Editing an antibody Fv against a HigA family antidote protein

The target is a bacterial addiction module antidote protein of the HigA family: MRKIRRQPTHPGRIIQEDYLKPLSITIKTMAELVGVSRKTMSKIINGKGSVTPDMALRLSRAFDTTPDLWLNLQKNYDLWSAEKVSKEWKKVKPIPIYLLHSNGEINSEQAV

The starting binder is an antibody Fv: VH: QVQLQESGPGLVKPSETLSLTCTVSGFSFSVYSDHWVRQAPGKGLEWLGVIYQDGSTSYNTPFTSRLTISVDTSKNQFSLKLSSVTAADTAVYYCARLTIPMTMHWGQGTLVTVSS VL: EIVLTQSPDFQSVTPKEKVTITCRASQSLLSSRHWYQQKPDQSPKLLIKHISQLVSGIPSRFSGSGSGTDFTLTINSLEAEDAATYYCQQLYSTSWTFGQGTKLEIK

The two are predicted to dock like this:
Amino acid sequence: MRKIRRQPTHPGRIIQEDYLKPLSITIKTMAELVGVSRKTMSKIINGKGSVTPDMALRLSRAFDTTPDLWLNLQKNYDLWSAEKVSKEWKKVKPIPIYLLHSNGEINSEQAV
Amino acid sequence: QVQLQESGPGLVKPSETLSLTCTVSGFSFSVYSDHWVRQAPGKGLEWLGVIYQDGSTSYNTPFTSRLTISVDTSKNQFSLKLSSVTAADTAVYYCARLTIPMTMHWGQGTLVTVSS
Amino acid sequence: EIVLTQSPDFQSVTPKEKVTITCRASQSLLSSRHWYQQKPDQSPKLLIKHISQLVSGIPSRFSGSGSGTDFTLTINSLEAEDAATYYCQQLYSTSWTFGQGTKLEIK
């Protein structure tokens, strides 16, 4: 069971701090480099939009990374958010494994 | 093939201004930042500052009062001026260009000696 | 201000052995942490970028890892040509910071 005590860093923060700032690249310029709208890029940089598989491919080409780098950052952020916001997943029970009685019947009272 | 070459006087008198130029050739990328780094004899690398394509600069704190980095885009050059030098400024000076995706192009370095 | 402290300052190493160099940052930052190799009378050469990404053309015996304030360079099965001084580097905002360097010599 994963235990995350603080919110994982959104991939937009990584893009801004580790890739854009060292070269003084603006959001406008980055959007042009990866072929998306400025609005789309701004949402990702500000943590309001997600890195989709298509965006991960574009970022991997632009920054010479694997697409998995970006997808894993987004996955960790999204999983943490889902764990904190929703309670419905906690209600799902493990699927029980039943053993058949010698006569082949499943006793519903023994179901776990 | 990308090449960076430092040029300038190898000897500078104390209290004068150290002036170096970096000439860049063979470079075709549209996004970069230009840096100066120095290394005193037997010592480690020391970052001096950066100039960006929009002309803005950022200098390492000890050098903010003495350092000027400038660019001449028509000549594919960027320059260093370090005023009021002392013997402590004796070093090999490197120019470098950072490009996306974090690719570094270094000059070969030039020794500048500060001596009377 | 970020300060990078390398450990060790110097190491004499037998060929084929594993070498680990550690860099500790005065504060934790994201992934703009890099490693350079410098041989005498040569310019620095980038080996590892963004903690663990091996630069094209660098031998696979070099690797990087790190988390929090610490990041490491590992050389698996040291070769004679690996004798050099190694520097860690961190970019924060617009500034570059280098560690003090680690000199590796071959026994």
């Amino acid at each position: 069971m994963r235990k995350i005590r603080r919110q994982p860093t959104h991939p937009g923060r990584i893009i801004q701090e580790d890739y854009l700032k060292p070269l003084s690249i603006t959001i406008k310029t980055m959007a042009e480099l990866v072929g998306v709208s400025r609005k789309t890029m701004s949402k990702i940089i500000n943590g309001k939009g997600s890195v989709t598989p298509d965006m991960a491919l574009r970022l991997s080409r632009a920054f010479d990374t694997t697409p998995d780098l970006w997808l894993n950052l987004q996955k960790n952020y999204d999983l943490w958010s889902a764990e904190k916001v929703s309670k419905e997943w906690k209600k799902v029970k493990p699927i029980p494994i039943y053993l058949l009685h010698s006569n082949g019947e499943i006793n519903s009272e023994q179901a776990v | 093939q990308v090449q960076l070459q430092e040029s300038g006087p190898g000897l500078v008198k104390p209290s004068e201004t150290l002036s170096l130029t970096c000439t860049v050739s063979g470079f075709s990328f549209s996004v970069y930042s230009d840096h100066w780094v120095r290394q005193a004899p037997g010592k480690g690398l020391e970052w001096l500052g950066v100039i960006y394509q929009d002309g803005s600069t950022s200098y390492n704190t000890p050098f903010t009062s003495r350092l000027t980095i400038s660019v001449d885009t028509s000549k594919n050059q960027f320059s260093l001026k370090l005023s009021s030098v002392t013997a402590a400024d004796t070093a090999v000076y490197y120019c470098a260009r950072l490009t996306i995706p974090m690719t570094m192009h270094w000059g070969q370095g030039t020794l500048v000696t500060v001596s009377s | 201000e970020i300060v990078l402290t390398q450990s060790p300052d110097f190491q004499s190493v037998t060929p084929k052995e594993k070498v680990t160099i550690t860099c500790r940052a005065s504060q934790s930052l994201l992934s703009s942490r890099h490693w350079y190799q410098q041989k005498p009378d040569q310019s620095p050469k980038l080996l590892i970028k963004h903690i663990s990404q091996l630069v094209s053309g660098i031998p696979s015996r070099f690797s990087g890892s790190g988390s929090g304030t610490d990041f490491t360079l590992t050389i698996n099965s040291l070769e004679a040509e690996d004798a050099a001084t190694y520097y860690c580097q961190q970019l924060y905002s617009t500034s570059w910071t280098f560690g003090q360097g680690t000199k590796l010599e071959i026994k």

The site centers on a target loop running from K21 to I25, where P22 and L23 offer a nonpolar surface. Beside it are a helix carrying R13, I14, E17, D18 and Y19, and a stretch from R61 to D64 where another helix ends. The heavy chain (HC) starts out covering the loop and F63, while the light chain (LC) lies along the first helix and reaches D64.

Binder residues are marked HC or LC, and unmarked residues belong to the target. Numbering is sequential along each chain and follows no antibody scheme. Every structure and binding effect here is computed, not measured. Each design is built on and compared with the best so far, called the working design.

If we introduce HC L98V + LC L30G, predicted binding becomes far looser. HC L98 in CDR-H3 normally rests against P22 and L23, and LC L30 in CDR-L1 lies across R13, I14, E17 and D18. The variant cannot be placed reliably, but shortening both leucines plausibly strips packing from separate parts of the site. We keep the starting design.

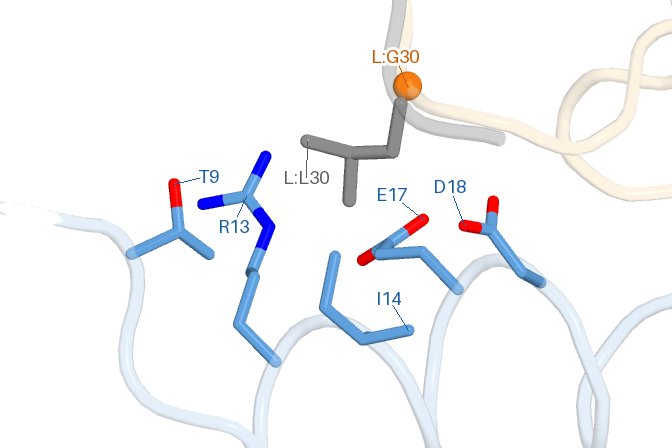
LC L30G near target T9, R13, I14, E17 and D18, with the variant overlaid on the earlier pose, the old side chain gray, the new residue orange and the target blue. Dashes in these pictures mark polar contacts in a single prediction; the text counts only contacts that most of the models share.

With LC L30G alone, predicted binding underperforms the working design. The pose is again uncertain, but glycine has no side chain to replace the leucine on the helix. The loss is smaller than for the pair, which suggests that HC L98V does harm as well. Both leucines stay.

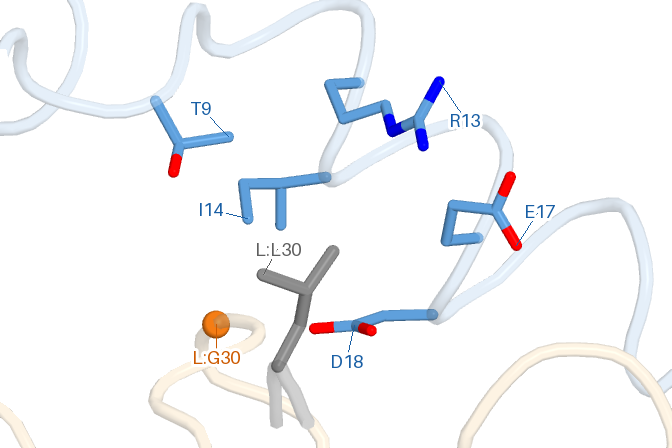
LC L30G beside target T9, R13, I14, E17 and D18.

The computed affinity of HC S33Y + HC Y52H comes out far behind. HC S33 in CDR-H1 hydrogen bonds to the P22 backbone, and HC Y52 in CDR-H2 leans on L23 and S24. No dependable pose emerges after the edits. Tyrosine may crowd the serine's space and histidine may cover the loop less well, but we cannot separate the effects, and we keep neither edit.

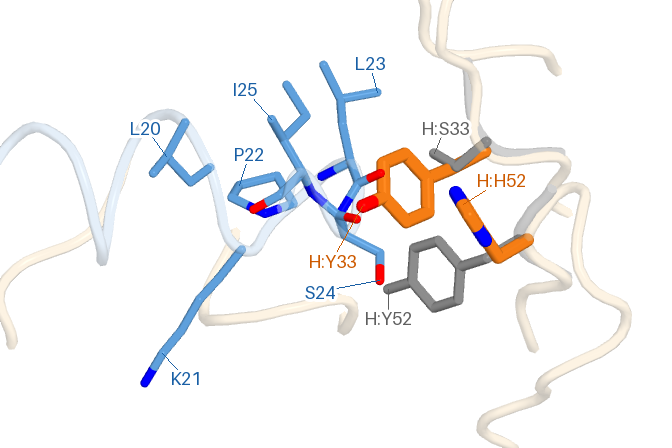
HC S33Y + HC Y52H overlaid on the earlier pose, with target L20 through I25.

The HC P101R mutant is predicted to bind more avidly than the working design. The CDR-H3 proline sits against F63 and D64. Arginine preserves that packing, forms a salt bridge with D64 and hydrogen bonds to the backbone of R61 and A62. A long, positive donor probably suits this spot, since the end of a helix exposes carbonyl oxygens. Elsewhere HC M102 settles against Y19 and P22, while LC K49 gives up its own bridge to D64. We carry HC P101R forward.

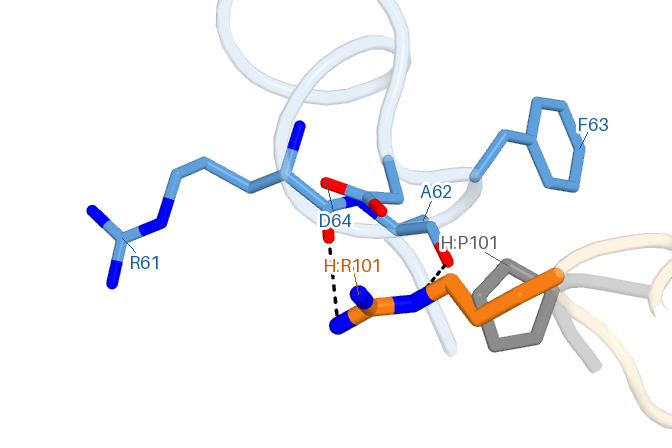
HC P101R with target R61, A62, F63 and D64.

Here is how HC D54A fares: it is predicted to bind about the same. This CDR-H2 aspartate only grazes S24, and alanine makes no lasting contact, so there seems to be little to lose or gain. The working design is unchanged.

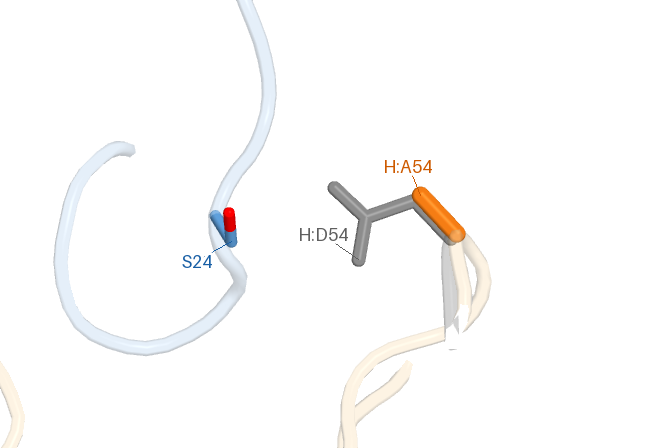
HC D54A near target S24.

If we introduce HC S30P + LC S95P, we see tighter predicted binding. Neither position, in CDR-H1 and CDR-L3 respectively, holds a contact with the target before or after. Elsewhere, LC S32 gains a hydrogen bond to the E17 backbone, and the LC Y92 backbone gains one to K21. Proline restricts backbone motion and may favor a useful loop shape, but direct contacts do not explain the gain or tell us which edit matters. Both join the working design.

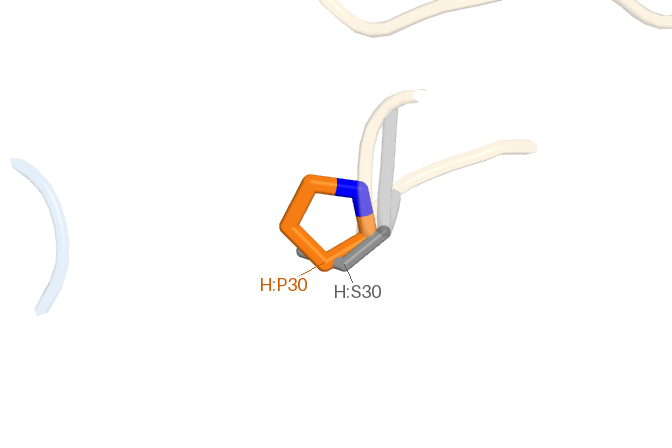
HC S30P, with no target residue near enough to draw.

In predicted binding, LC S32R falls far short of the working design. The CDR-L1 serine hydrogen bonds to D18 and the E17 backbone. Arginine makes salt bridges with both acidic residues, which looks attractive, yet the serine's bonds to D18 disappear, LC L30 leaves R13, and LC Y92 loses its bond to K21. The likely lesson is that matching charge cannot make up for excess bulk in a close fit. The serine stays.

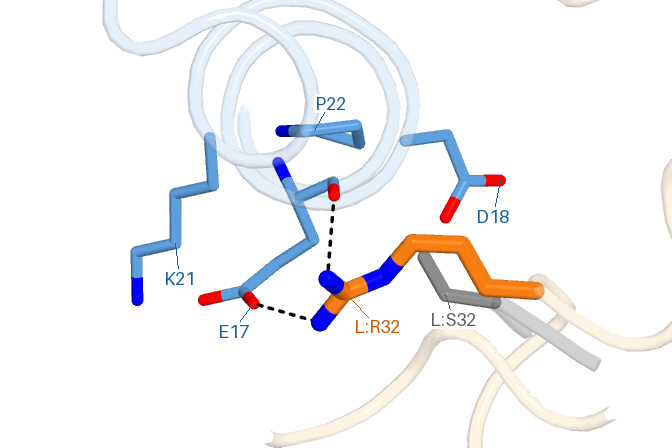
LC S32R with target E17, D18, K21 and P22.

Set against the working design, the modelled affinity of HC Y32W + HC S33H comes out far behind. HC Y32 only brushes L23, and tryptophan finds no stable partner. Histidine trades the serine's bond to the P22 backbone for one to the L23 backbone, while HC Y52 loses L23 and HC L98 loses P22. Both designs that enlarge HC S33 fare badly, suggesting limited room, although each includes another edit. We discard the pair.

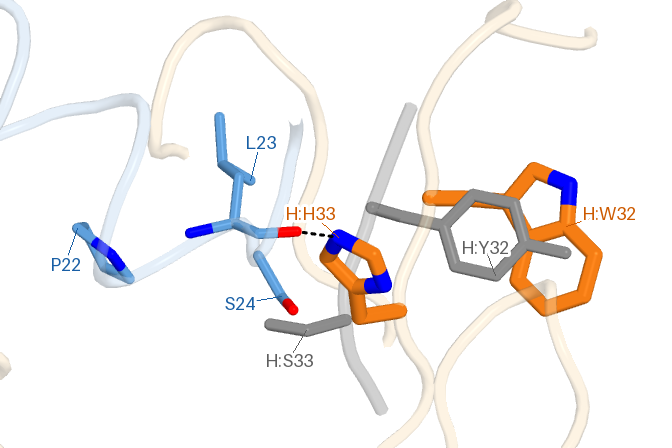
HC Y32W + HC S33H with target P22, L23 and S24.

The HC M102Y mutant is expected to bind much as the working design does. This CDR-H3 methionine touches Y19, P22 and L23. Tyrosine keeps those contacts, reaches F63 and hydrogen bonds to the backbone of D18 and Y19. However, HC L98 loses P22 and LC S32 loses hydrogen bonds to the helix, so gains and losses may cancel. We retain methionine.

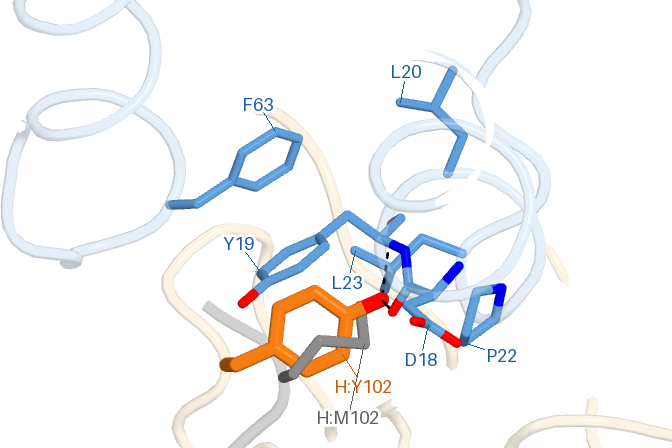
HC M102Y among target D18, Y19, L20, P22, L23 and F63.

For HC Y52D, the prediction is that it binds worse. The tyrosine covers L23 and S24, whereas aspartate reaches only S24, to which it hydrogen bonds. HC S33 also loses its hold on P22 and L23. A short, charged group appears to be a poor substitute for a ring beside the target's leucine, so tyrosine stays.

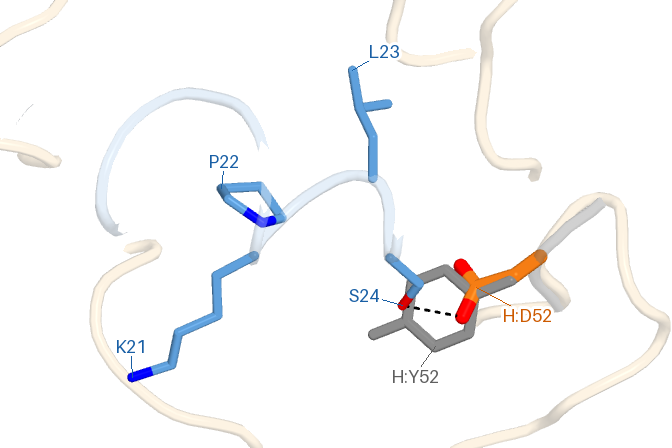
HC Y52D with target K21, P22, L23 and S24.

Introducing LC S31R + LC L91T gives tighter computed binding. LC S31 hydrogen bonds to D18; the arginine holds D18 through its backbone and extends onto I14 and L69, probably using the nonpolar stem of its side chain. In CDR-L3, LC L91 has no persistent contact at this stage, and threonine just skims P22. HC P30 also meets L33, and HC I100 meets I25. We cannot credit either edit alone, and we carry both forward.

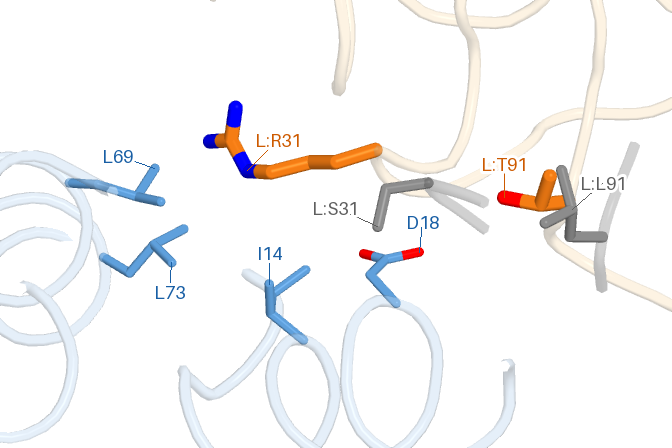
LC S31R + LC L91T, with target I14, D18, L69 and L73.

The predicted binding of HC Y52I + LC L30I underperforms the working design. HC I52 keeps S24 but loses L23, and LC I30 keeps R13 but loses I14 and E17. Isoleucine is hydrophobic, but it branches close to the backbone and seems to lack the reach or shape needed at one or both positions. Neither edit is kept.

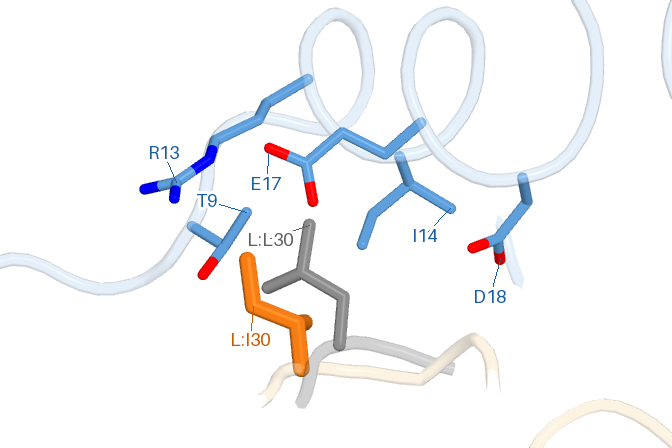
LC L30I with target T9, R13, I14, E17 and D18.

The computed affinity of LC R31N comes out about even. Asparagine gives up the packing against I14 and L69, keeps the backbone bond to D18 and adds a side-chain bond to it. The salt bridges from HC R101 and LC K49 to D64 also drop out, with no clear net cost. Arginine therefore seems dispensable at LC position 31, though it remains in the working design.

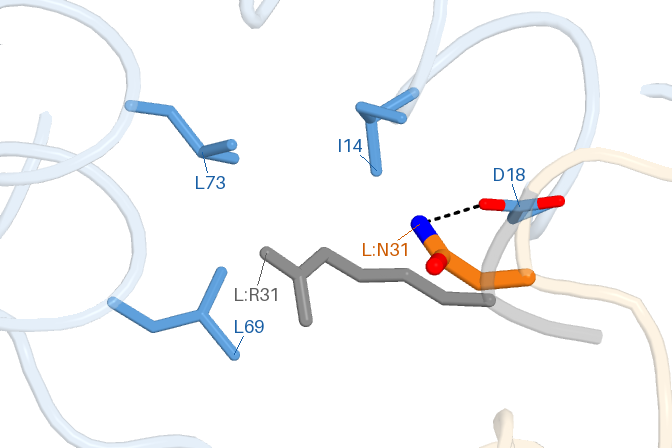
LC R31N with target I14, D18, L69 and L73.

The HC V31I mutant is predicted to bind about as avidly as the working design. The CDR-H1 valine touches I25, and the larger isoleucine adds L23 and L33. Meanwhile HC P30 loses L33 and HC I100 loses I25, so the edit may simply redistribute packing over the same nonpolar patch. We keep valine.

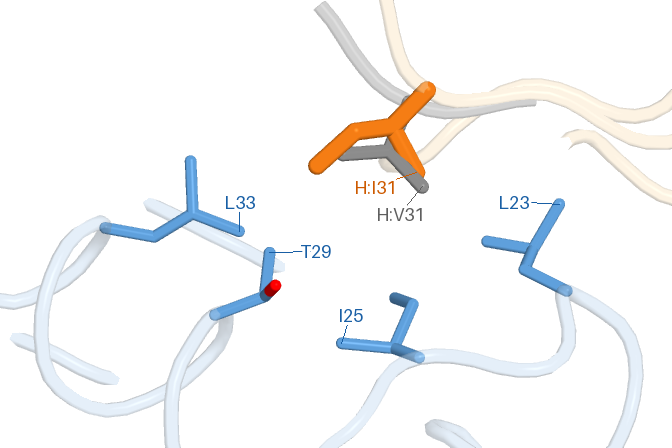
HC V31I with target L23, I25, T29 and L33.

Here is the result for HC Y52W + LC H50W: it is predicted to bind far worse. HC W52 still covers L23 and S24 and adds a bond to the P22 backbone. In CDR-L2, LC W50 lies against D18 and Y19 but lacks the histidine's hydrogen bonds to Y19 and the D18 backbone. Covering these polar groups without bonding to them could be costly, although either bulky ring may be responsible. We drop both edits.

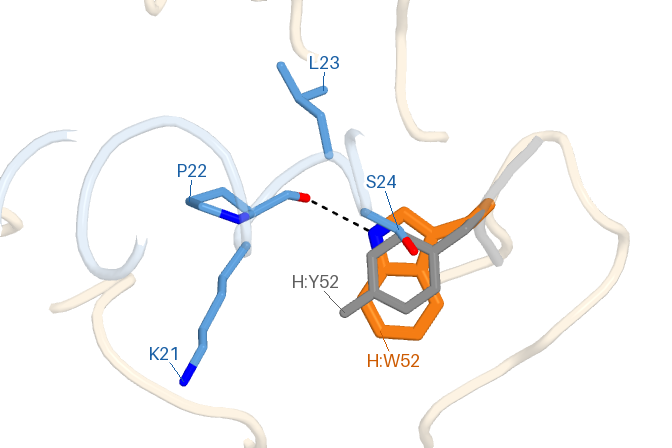
HC Y52W with target K21, P22, L23 and S24.

If we introduce LC T91I, predicted binding holds steady. Isoleucine turns the threonine's glancing contact with P22 into fuller packing, but LC H50 loses its bond to the D18 backbone, and HC P30 and HC I100 slip off L33 and I25. The exchange appears neutral, and threonine stays.

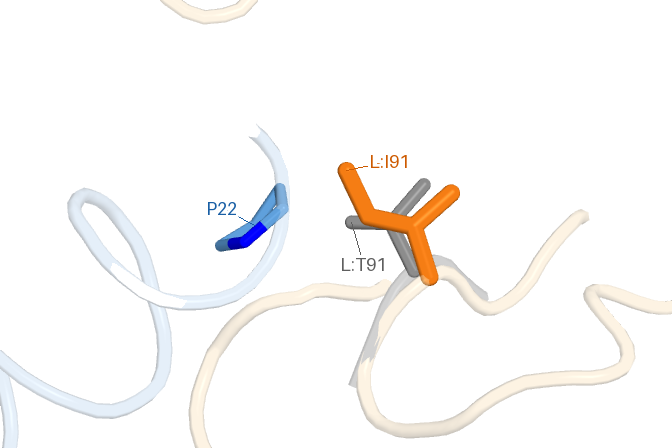
LC T91I beside target P22.

The modelled binding of LC L30N + LC K49E greatly underperforms the working design. Asparagine replaces the leucine's broad contact across R13, I14 and E17 with a hydrogen bond to E17. In the framework, glutamate removes the lysine's salt bridge to D64 and may repel that aspartate. Other designs lose this bridge without a penalty, so lost packing or the charge reversal is the likelier cause. Neither edit is carried forward.

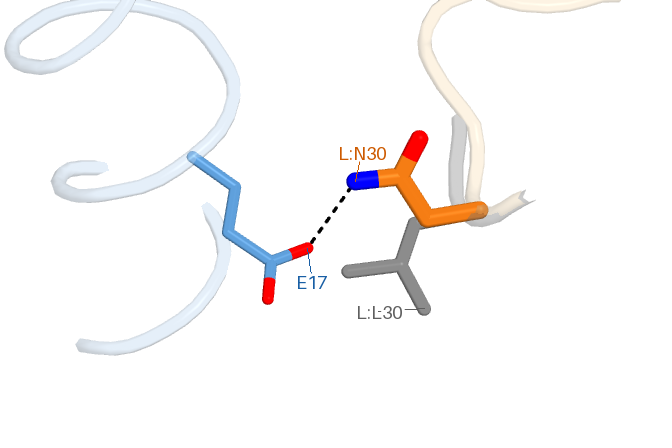
LC L30N near target E17, with the earlier binder overlaid on the new pose.

The predicted affinity of HC T99V comes out level with the working design. Threonine and valine are similar in shape, and at this CDR-H3 position each only grazes L23, so the hydroxyl seems to matter little. We leave threonine in place.

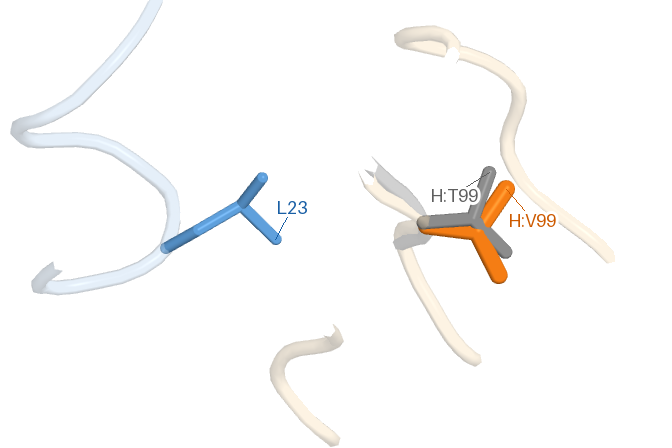
HC T99V near target L23.

The best design overall carries HC S30P + HC P101R + LC S31R + LC L91T + LC S95P. Its interface is modelled with confidence, and it is predicted to bind far better than the start.

Its sequence is: VH: QVQLQESGPGLVKPSETLSLTCTVSGFSFPVYSDHWVRQAPGKGLEWLGVIYQDGSTSYNTPFTSRLTISVDTSKNQFSLKLSSVTAADTAVYYCARLTIRMTMHWGQGTLVTVSS VL: EIVLTQSPDFQSVTPKEKVTITCRASQSLLRSRHWYQQKPDQSPKLLIKHISQLVSGIPSRFSGSGSGTDFTLTINSLEAEDAATYYCQQTYSTPWTFGQGTKLEIK

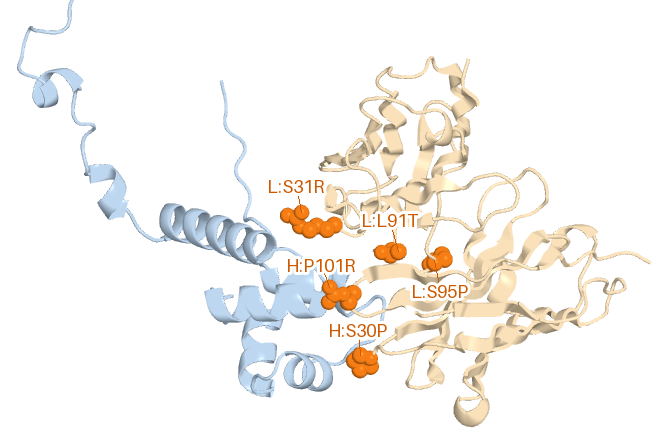
The whole final complex, with the target pale blue, the binder pale orange and the side chains that differ from the start as orange spheres.

Against this target, the predictions favor well-fitted nonpolar packing edged by hydrogen bonds. Around P22 and L23, that means tyrosine at HC 52, leucine at HC 98 and hydrophobic support from HC I100 and HC M102, probably with a small residue at HC 33. Along the R13 to Y19 helix, they favor leucine at LC 30, a small hydrogen-bonding serine at LC 32 and, less certainly, histidine at LC 50. Near R61 to D64, arginine at HC 101 is the only edit shown to help by itself. The prolines at HC 30 and LC 95 are favored as a pair, as are LC R31 and LC T91.

The predictions tolerate the substitutions tried singly at HC 31, 54, 99 and 102 and at LC 31 and 91, but do not reward them. They argue against trimming the packing residues, putting bulk in place of the closely fitted serines and, possibly, placing an acid near D64. A new hydrogen bond or salt bridge should always be weighed against the contacts its neighbors lose.